# Antibody Fv against a bacterial toxin: mutation notes

The target is a bacterial toxin, possibly one domain of it.

Target sequence: MLDFEEVINADFECSEEKNDWLKRTRRLSFEGAVRHIRQREILDADDHPNQERYPGQVMIVVNIENYAHLVPAVKTGSGYFLKTVIPSRKATRDYLR

Starting Fv, VH then VL, each chain numbered sequentially: VH: QVQLVQSGAEVKKPGSSVKVSCKASGGTFSKSYFIWVRQAPGQGLEWMGRISPKSGTTNYAQKFQGRVTITADKSTTTAYMELSSLRSEDTAVYYCARLLYGLILDEFEDWGQGTLVTVSS VL: DIQMTQSPSTLSASVGDRVTITCRASQSISILLAWYQQKPGKAPKLLIYKANILSSGVPSRFSGSGSGTEFTLTISSLQPDDFATYYCQQMFSIPFTFGQGTKLEIK

Computed backbone of the complex, before any changes:
């Protein structure tokens, strides 16, 4: 289990192209996800469950407006590169009962 | 079924060191955190530190920084905790616990039987 | 360090009673709280993790609730086997601190 204090204080990077896609398609953004992370709204964080397909990746689970979102990321030197933001009904049921 | 078996009770002099072992049986040694917790007589639980056997990464509570060393040996599936410069207030039962880590709700946590360490002059 | 404060420190109750134990964090820990039961001379046993998820094999009379800084453990109908000391533990930041414990005494 990660130290979530380190996660909420980490540096976050992302693709501007992916961020634009998130805004258009899902009405989400990396800056929105980061804001919730920094506000201590992490529900879980650990190795990505599919290490065969995504070796070395981590998954951050964050509460955004009472709905769980999955944030796959790659660890960088002082933080994380965020790959996307995925609203998850399963994670909402599992973490926010 | 996984079990954690710890080494036997020890009596130590102030200023000496103790090394407690925690042998894991069952198949997930490298996918677990090994955690050390102690409990002084009549007192509550105190988190000391942990190790990830896969990465070798350790984290210690600041109170024990500089006196505690936690290690793991993959070939024997054994975790170790060494506490140096022992004092009478280090008299406690020392527990190891194993946390199977991951983003899944069926996380498993099991505990060793505890090891009494008595520090007396 | 995040401090965890339990109340009450000692609780006496009869078999069949509903009992509630509370745990307060000095700062938000989201849902990252575990509850343990410990009987004299035994290692702690995980009851609940992530605030409200029952560990495997734990009787359904145990339940947990809360998020942020306030959490509760409830035993809906107290059984003789429930005589123990109960601890909460925050799992948000290292060191993963425990509450001071609640001793549940059964008449």
């Amino acid at each position: 289990m990660l130290d979530f204090e380190e996660v909420i204080n980490a540096d976050f990077e992302c693709s501007e192209e992916k961020n634009d896609w998130l805004k258009r398609t899902r009405r989400l953004s990396f800056e929105g996800a980061v804001r919730h992370i920094r506000q201590r709204e992490i529900l879980d964080a650990d190795d990505h469950p599919n290490q065969e397909r995504y070796p070395g990746q981590v998954m951050i689970v964050v509460n955004i407006e009472n709905y769980a979102h999955l944030v796959p990321a790659v660890k960088t030197g002082s933080g994380y590169f965020l790959k996307t933001v995925i609203p998850s009904r399963k994670a909402t049921r599992d973490y926010l009962r | 079924q996984v079990q954690l078996v710890q080494s036997g009770a020890e009596v130590k002099k102030p200023g000496s060191s103790v090394k407690v072992s925690c042998k894991a049986s069952g198949g997930t040694f490298s996918k677990s955190y090994f955690i050390w917790v102690r409990q002084a007589p009549g007192q509550g639980l105190e988190w000391m530190g942990r190790i990830s056997p896969k990465s070798g990464t350790t984290n210690y509570a600041q109170k024990f920084q500089g006196r505690v060393t936690i290690t793991a040996d993959k070939s024997t599936t054994t975790a170790y905790m060494e506490l140096s410069s022992l004092r009478s207030e280090d008299t406690a039962v020392y527990y190891c616990a194993r946390l199977l880590y991951g983003l899944i709700l069926d996380e498993f946590e099991d505990w060793g039987q505890g090891t009494l360490v008595t520090v007396s002059s | 360090d995040i401090q965890m404060t339990q109340s009450p420190s000692t609780l006496s109750a009869s078999v069949g009673d509903r009992v509630t134990i509370t745990c307060r964090a000095s700062q938000s820990i989201s849902i990252l709280l575990a509850w343990y039961q410990q009987k004299p001379g035994k290692a702690p046993k995980l009851l609940i993790y992530k605030a409200n998820i029952l560990s495997s094999g734990v009787p359904s009379r145990f339940s947990g609730s809360g998020s942020g800084t306030e959490f509760t453990l409830t035993i809906s109908s107290l059984q003789p086997d429930d005589f123990a000391t109960y601890y909460c533990q925050q799992m948000f930041s290292i060191p993963f601190t425990f509450g001071q414990g609640t001793k549940l005494e059964i008449k």

Both the structures and the effects described here are computed by prediction models, not measured, and real binding may differ.

1. The first candidate carries VL F92R. Phe92 sits in CDR-L3, where its backbone hydrogen-bonds to the backbone of target Phe4 and its ring packs against target Phe4, Ile8 and Arg40. As a result of F92R, predicted affinity decreases by a large margin, and the incumbent stays. The model cannot place Arg92 with any confidence. A likely reason is charge: a cationic side chain replaces a nonpolar ring beside Phe4 and Ile8, with the target's own Arg40 close by.

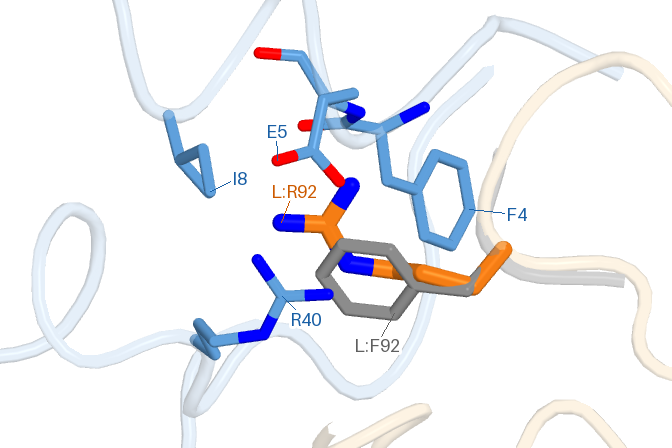
VL F92R laid onto the earlier design's pose, with the old side chain in gray, the new one in orange and target Phe4, Glu5, Ile8 and Arg40 in blue. The close-ups each come from a single predicted structure, whose polar contacts are dashed; the text counts only contacts that most of the models share.

2. The next candidate puts proline at the same place, VL F92P, again replacing the ring that rests on Phe4, Ile8 and Arg40. The F92P variant's engagement with the target likely fades, and strongly, so the incumbent is kept. Pro92 retains the backbone hydrogen bond to Phe4 but touches only that residue, and the whole pose shifts. VH Tyr33 no longer packs on target Met1, and VL Gln27 loses its hydrogen bond to Arg40. Proline probably offers too little nonpolar surface to replace the ring.

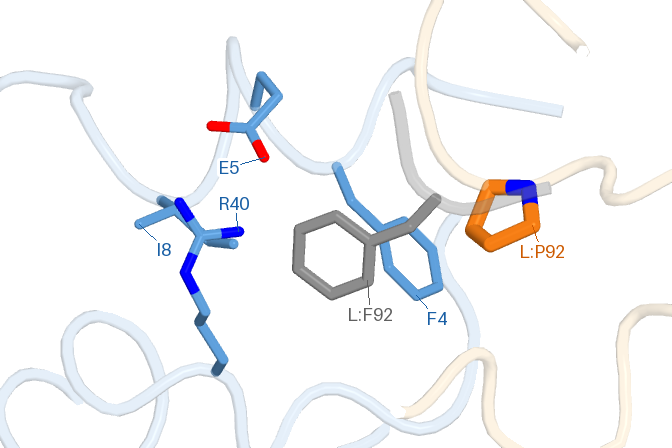
VL F92P beside target Phe4, Glu5, Ile8 and Arg40.

3. This candidate joins two mutations, VH L103I/VL F92W. Leu103, in CDR-H3, packs on target Asp44, Ala45, Asp46 and Met59; Phe92 has the contacts already described. VH L103I/VL F92W vs. the incumbent: predicted weaker, though not drastically, and neither mutation is adopted. On paper the contacts grow. Ile103 adds Val61, while Trp92 keeps every Phe92 contact, adds Ile42 and hydrogen-bonds to Glu5. VL Ser93 does lose its packing on Glu5. The contacts do not explain the drop, and the pair leaves open which mutation causes it.

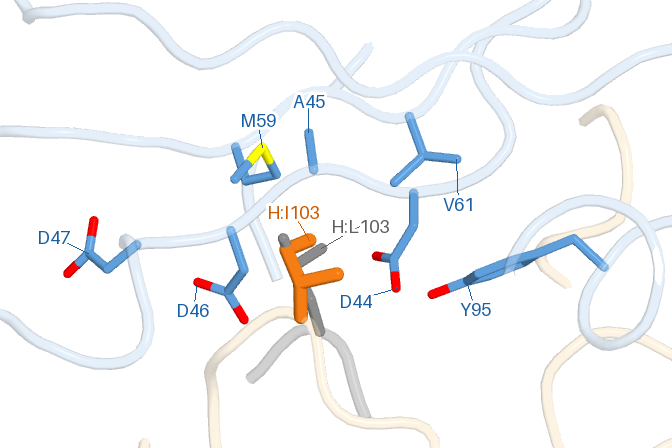
VH L103I beside target Asp44, Ala45, Asp46, Asp47, Met59, Val61 and Tyr95.

4. The candidate here is VL S30G, in CDR-L1. The Ser30 side chain hydrogen-bonds to the backbone of target Ile42. Owing to S30G, the complex is expected to weaken greatly, and the incumbent stands. Gly30 has no steady contact with the target, and neighboring VL Ile31 stops packing on Leu43. The simplest inference is that glycine, having no side chain, cannot supply the lost hydrogen bond.

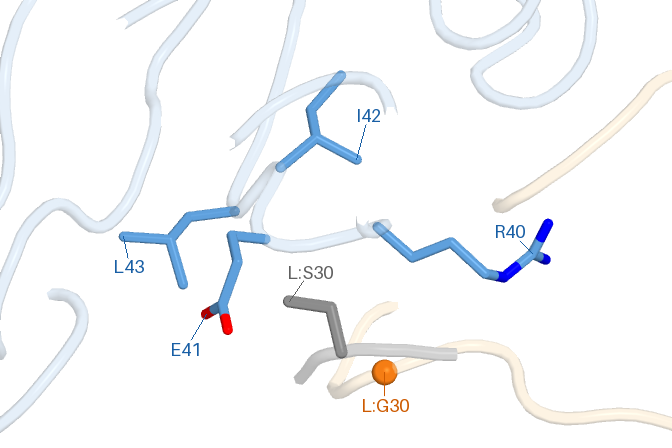
VL S30G beside target Arg40, Glu41, Ile42 and Leu43.

5. Next comes VL S93I in CDR-L3. Ser93 is a small polar residue packed against target Glu5. As a result of S93I, predicted affinity decreases sharply, and serine remains in the incumbent. The model finds no reliable placement for Ile93. A bulkier, nonpolar side chain next to a charged glutamate is a plausible cause.

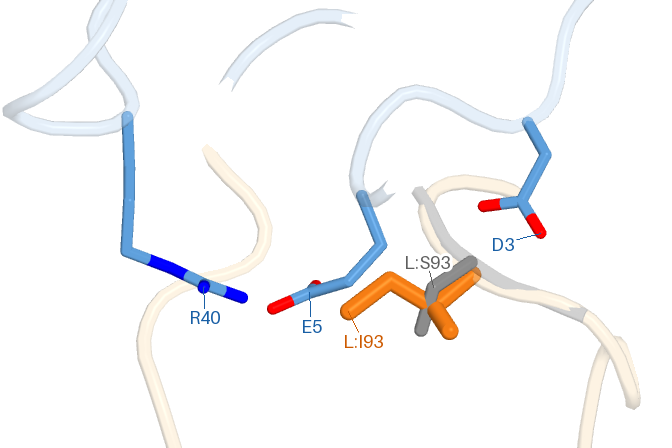
VL S93I laid onto the earlier design's pose, beside target Asp3, Glu5 and Arg40.

6. This candidate changes CDR-H3 with VH Y101H. Tyr101 lies near target Met1, Asp46 and Asp47 but makes only marginal contact with them. The Y101H variant's engagement with the target likely intensifies by a clear step, and it becomes the incumbent. His101 packs on Met1 and Asp46 and also hydrogen-bonds to Asp46. A polar ring that can carry positive charge probably suits this acidic patch better than tyrosine does.

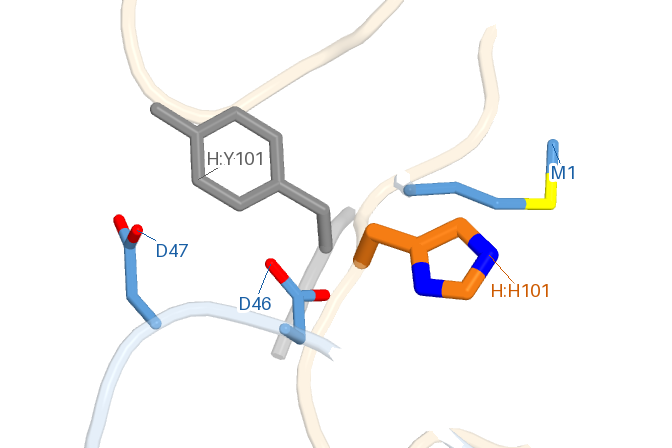
VH Y101H beside target Met1, Asp46 and Asp47.

7. With His101 in place, the candidate VL F92Y returns to CDR-L3, where Phe92 still packs on target Phe4, Ile8 and Arg40. F92Y vs. the incumbent: predicted much weaker, so phenylalanine stays. Tyr92 keeps the backbone hydrogen bond and the packing on Phe4 and Ile8, but loses Arg40. Nearby, VL Gln27 and Ser28 also let go of Arg40. The added hydroxyl makes the ring more polar, which may be enough to disturb this contact.

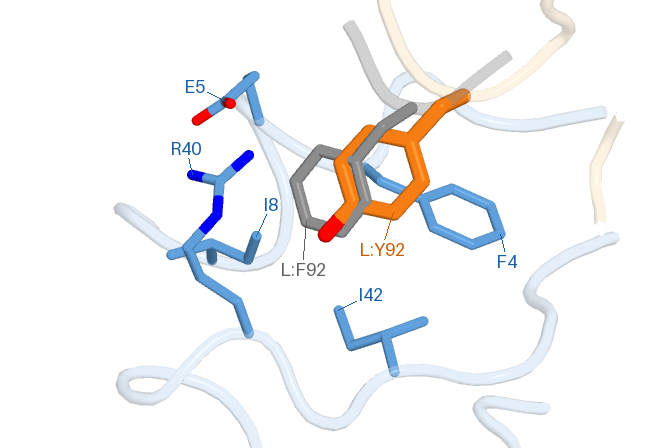
VL F92Y beside target Phe4, Glu5, Ile8, Arg40 and Ile42.

8. The candidate VL S30Y replaces the CDR-L1 serine whose side chain hydrogen-bonds to the backbone of target Ile42. Owing to S30Y, the complex is predicted to weaken severely, and the incumbent is unchanged. The binder settles in a different pose, with Tyr30 packing on target Val74 and Phe81, away from the original site. Tyrosine is probably too large for the place serine occupies.

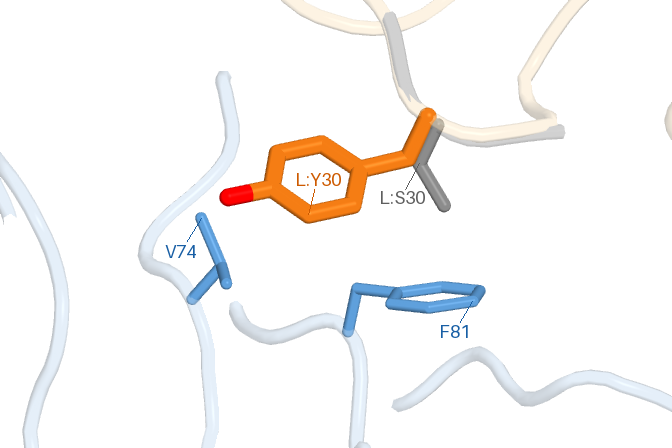
VL S30Y in its new pose beside target Val74 and Phe81, with the old binder laid on top.

9. This candidate combines VL S30G/I53V. Ser30 holds the Ile42 backbone as before, while Ile53, in CDR-L2, only grazes target Asp94. As a result of S30G/I53V, predicted affinity decreases by a large margin, and neither mutation is kept. Gly30 and Val53 both lack steady contacts, and VL Lys50 no longer packs on Asp44. Loss of the serine hydrogen bond fits the earlier S30G result, but the share due to I53V cannot be separated.

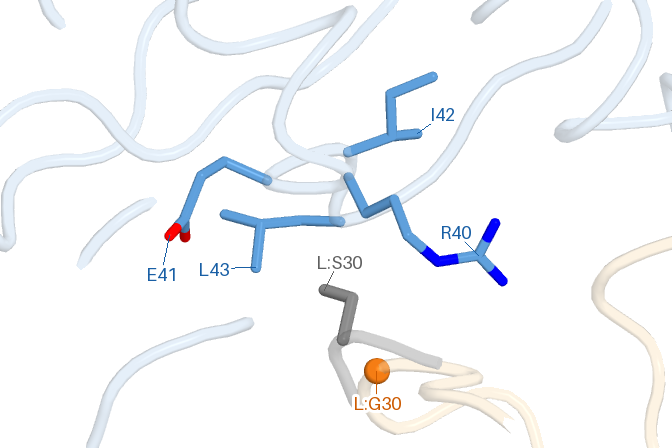
VL S30G beside target Arg40, Glu41, Ile42 and Leu43.

10. The candidate VH Y33F/VL F92Y touches both chains. Tyr33, in CDR-H1, packs on target Met1 and its side chain hydrogen-bonds to the Met1 backbone; Phe92 packs on Phe4, Ile8 and Arg40. The Y33F/F92Y variant's engagement with the target likely fades, again heavily, and the incumbent holds. Phe33 barely reaches Met1, and Tyr92 loses Arg40. Phenylalanine lacks the hydroxyl needed for the Met1 hydrogen bond, but F92Y alone is also predicted to be costly, so the blame cannot be divided.

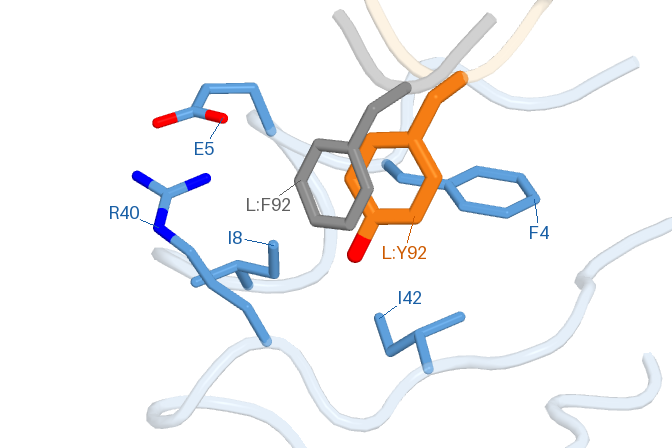
VL F92Y beside target Phe4, Glu5, Ile8, Arg40 and Ile42.

11. Here the candidate is VH Y33V alone, at the tyrosine that packs on target Met1 and hydrogen-bonds to its backbone. Y33V vs. the incumbent: predicted far weaker, and tyrosine stays. Val33 keeps only a faint contact with Met1. Valine has neither the ring nor the hydroxyl, so both the packing and the hydrogen bond are probably missed.

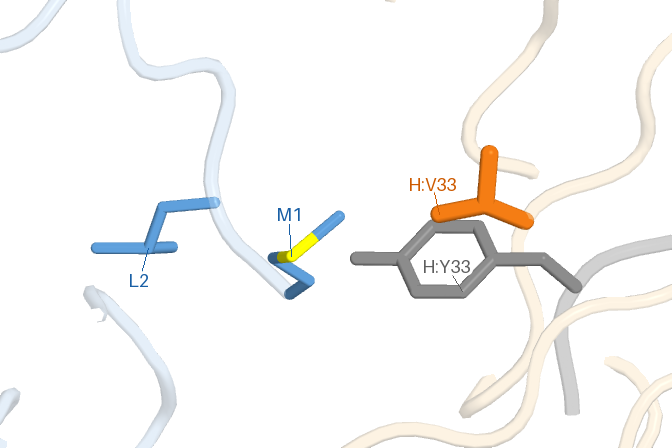
VH Y33V beside target Met1 and Leu2.

12. The candidate VL L32Y changes a CDR-L1 leucine that packs on target Phe4. Owing to L32Y, the complex is predicted to weaken greatly, and the incumbent keeps leucine. Yet Tyr32 itself gains contacts: it packs on Met1, Phe4 and Leu43 and hydrogen-bonds to the Leu43 backbone. Elsewhere, VL Gln27 loses Arg40 and VH Leu103 loses Pro49. Placing a larger, more polar side chain here may disturb its surroundings, though the contacts give no full account.

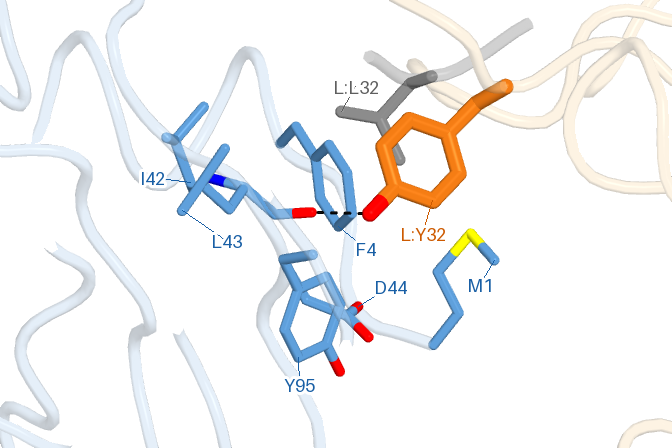
VL L32Y beside target Met1, Phe4, Ile42, Leu43, Asp44 and Tyr95.

13. Now the candidate is VL I53K, at the CDR-L2 isoleucine that only grazes target Asp94. As a result of I53K, predicted affinity increases clearly, and the variant becomes the incumbent. The Lys53 side chain hydrogen-bonds to the Asp94 backbone. A long, positively charged side chain probably suits the surroundings of an aspartate better than a nonpolar one.

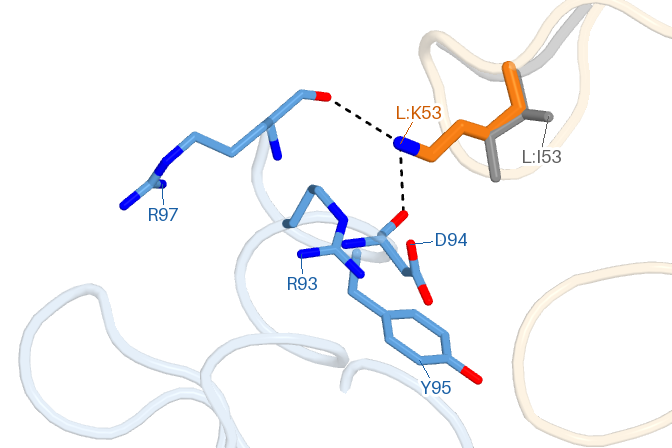
VL I53K beside target Arg93, Asp94, Tyr95 and Arg97.

14. With Lys53 carried forward, the candidate VL I94L alters the end of the CDR-L3 contact. Ile94 packs on target Asp3, and its backbone hydrogen-bonds to the same residue. The I94L variant's engagement with the target likely remains steady, and isoleucine is retained. Leu94 reproduces both contacts, as expected for two nonpolar side chains of similar size.

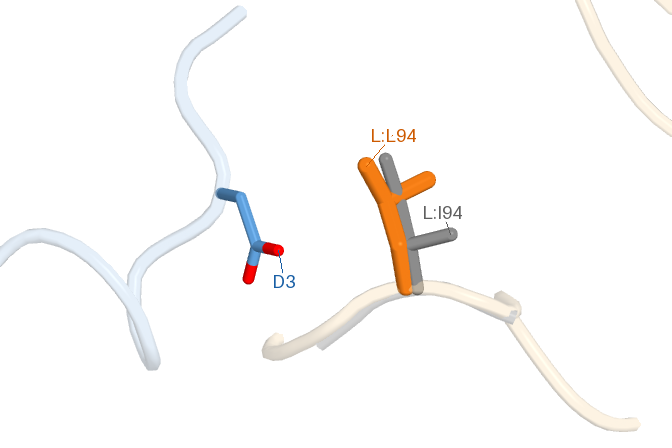
VL I94L beside target Asp3.

15. This candidate is VH K31N in CDR-H1. Lys31 has no steady contact with the target. K31N vs. the incumbent: predicted weaker by a moderate step, so lysine remains. Asn31 makes no steady contact either, and the contacts do not explain the loss.

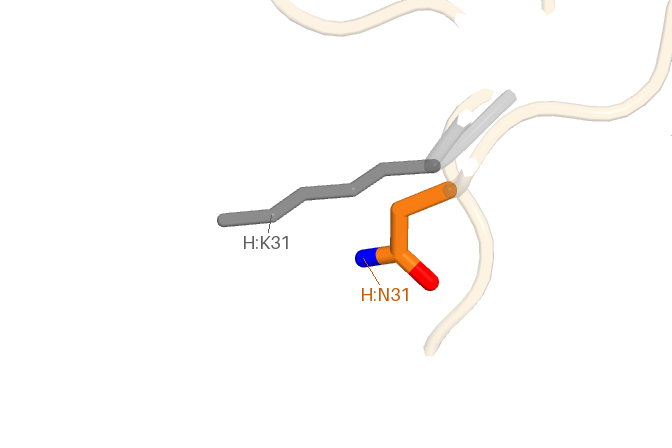
VH K31N, with no target residue close enough to be drawn.

16. The candidate VH L103I/I104G makes two neighboring changes in CDR-H3. Leu103 packs on target Asp44, Ala45, Asp46 and Met59; Ile104 packs on Asp94, and its backbone hydrogen-bonds to Tyr95. Owing to L103I/I104G, the complex is predicted to strengthen clearly, and the pair enters the incumbent. Ile103 keeps its predecessor's contacts and adds Val61. Gly104 gives up the packing on Asp94 but keeps the backbone hydrogen bond, and VH His101 gains one to Asp46. Removing a nonpolar side chain from beside an aspartate may help, but the two mutations are not separated.

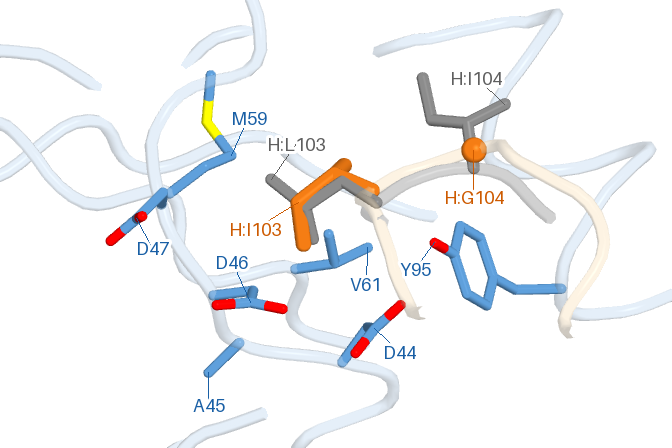
VH L103I/I104G beside target Asp44, Ala45, Asp46, Asp47, Met59, Val61 and Tyr95.

17. The candidate VH R50N/VL L32F again spans both chains. The Arg50 side chain, in CDR-H2, hydrogen-bonds to the backbone of target Met1, and Leu32 packs on Phe4 and Leu43. As a result of R50N/L32F, predicted affinity decreases greatly, and the incumbent is kept. Asn50 has no steady contact, while Phe32 still packs on Phe4 and Leu43. VL Ser30 also loses its hydrogen bond to Ile42. Asparagine's shorter side chain may not reach Met1, though the effect of L32F is not isolated.

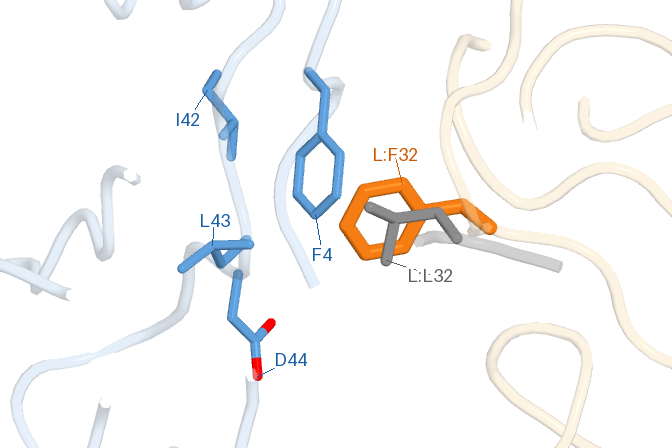
VL L32F beside target Phe4, Ile42, Leu43 and Asp44.

The overall best is therefore the candidate from paragraph 16, with VH Y101H/L103I/I104G and VL I53K. It is predicted to bind far better than the starting Fv.

Best Fv, VH then VL: VH: QVQLVQSGAEVKKPGSSVKVSCKASGGTFSKSYFIWVRQAPGQGLEWMGRISPKSGTTNYAQKFQGRVTITADKSTTTAYMELSSLRSEDTAVYYCARLLHGIGLDEFEDWGQGTLVTVSS VL: DIQMTQSPSTLSASVGDRVTITCRASQSISILLAWYQQKPGKAPKLLIYKANKLSSGVPSRFSGSGSGTEFTLTISSLQPDDFATYYCQQMFSIPFTFGQGTKLEIK

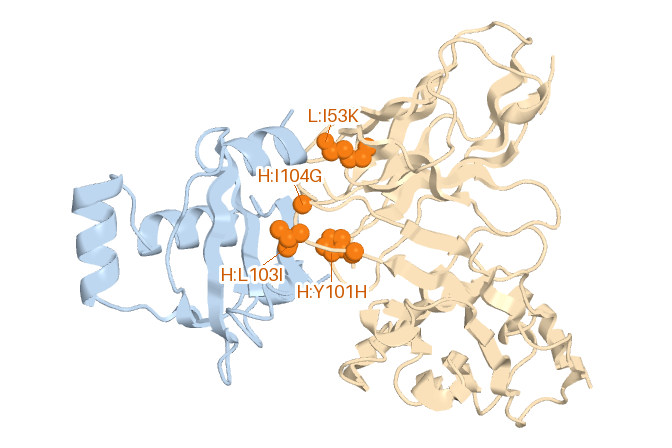
The whole best complex, with the target in pale blue, the binder in pale orange and the side chains that differ from the start as orange spheres.

What this target wants from a binder, as far as the predictions favor it, is a nonpolar core framed by well-placed polar contacts. At VL 92 they favor phenylalanine against Phe4, Ile8 and Arg40: arginine, proline and tyrosine each look costly alone, and tryptophan fares poorly in a pair. VL 32 favors leucine over tyrosine, with phenylalanine unresolved. VL 94 accepts isoleucine or leucine.

Small polar residues are favored at VL 30, where serine holds the Ile42 backbone, and at VL 93, beside Glu5. At Met1, tyrosine at VH 33 is favored; arginine at VH 50 also appears useful, though its only test came in a pair. Near the target's aspartates, histidine at VH 101 and lysine at VL 53 are favored. VL Lys50, never varied, forms a modelled salt bridge with Asp44. Isoleucine and glycine at VH 103 and 104 are supported only together.

The predictions advise against bulk at VL 30 or 93, charge at VL 92, and the loss of side chains that hydrogen-bond to the target's backbone. They also warn against judging by contacts alone: VL L32Y gains several and still looks much worse, while VH K31N touches nothing and still appears to matter.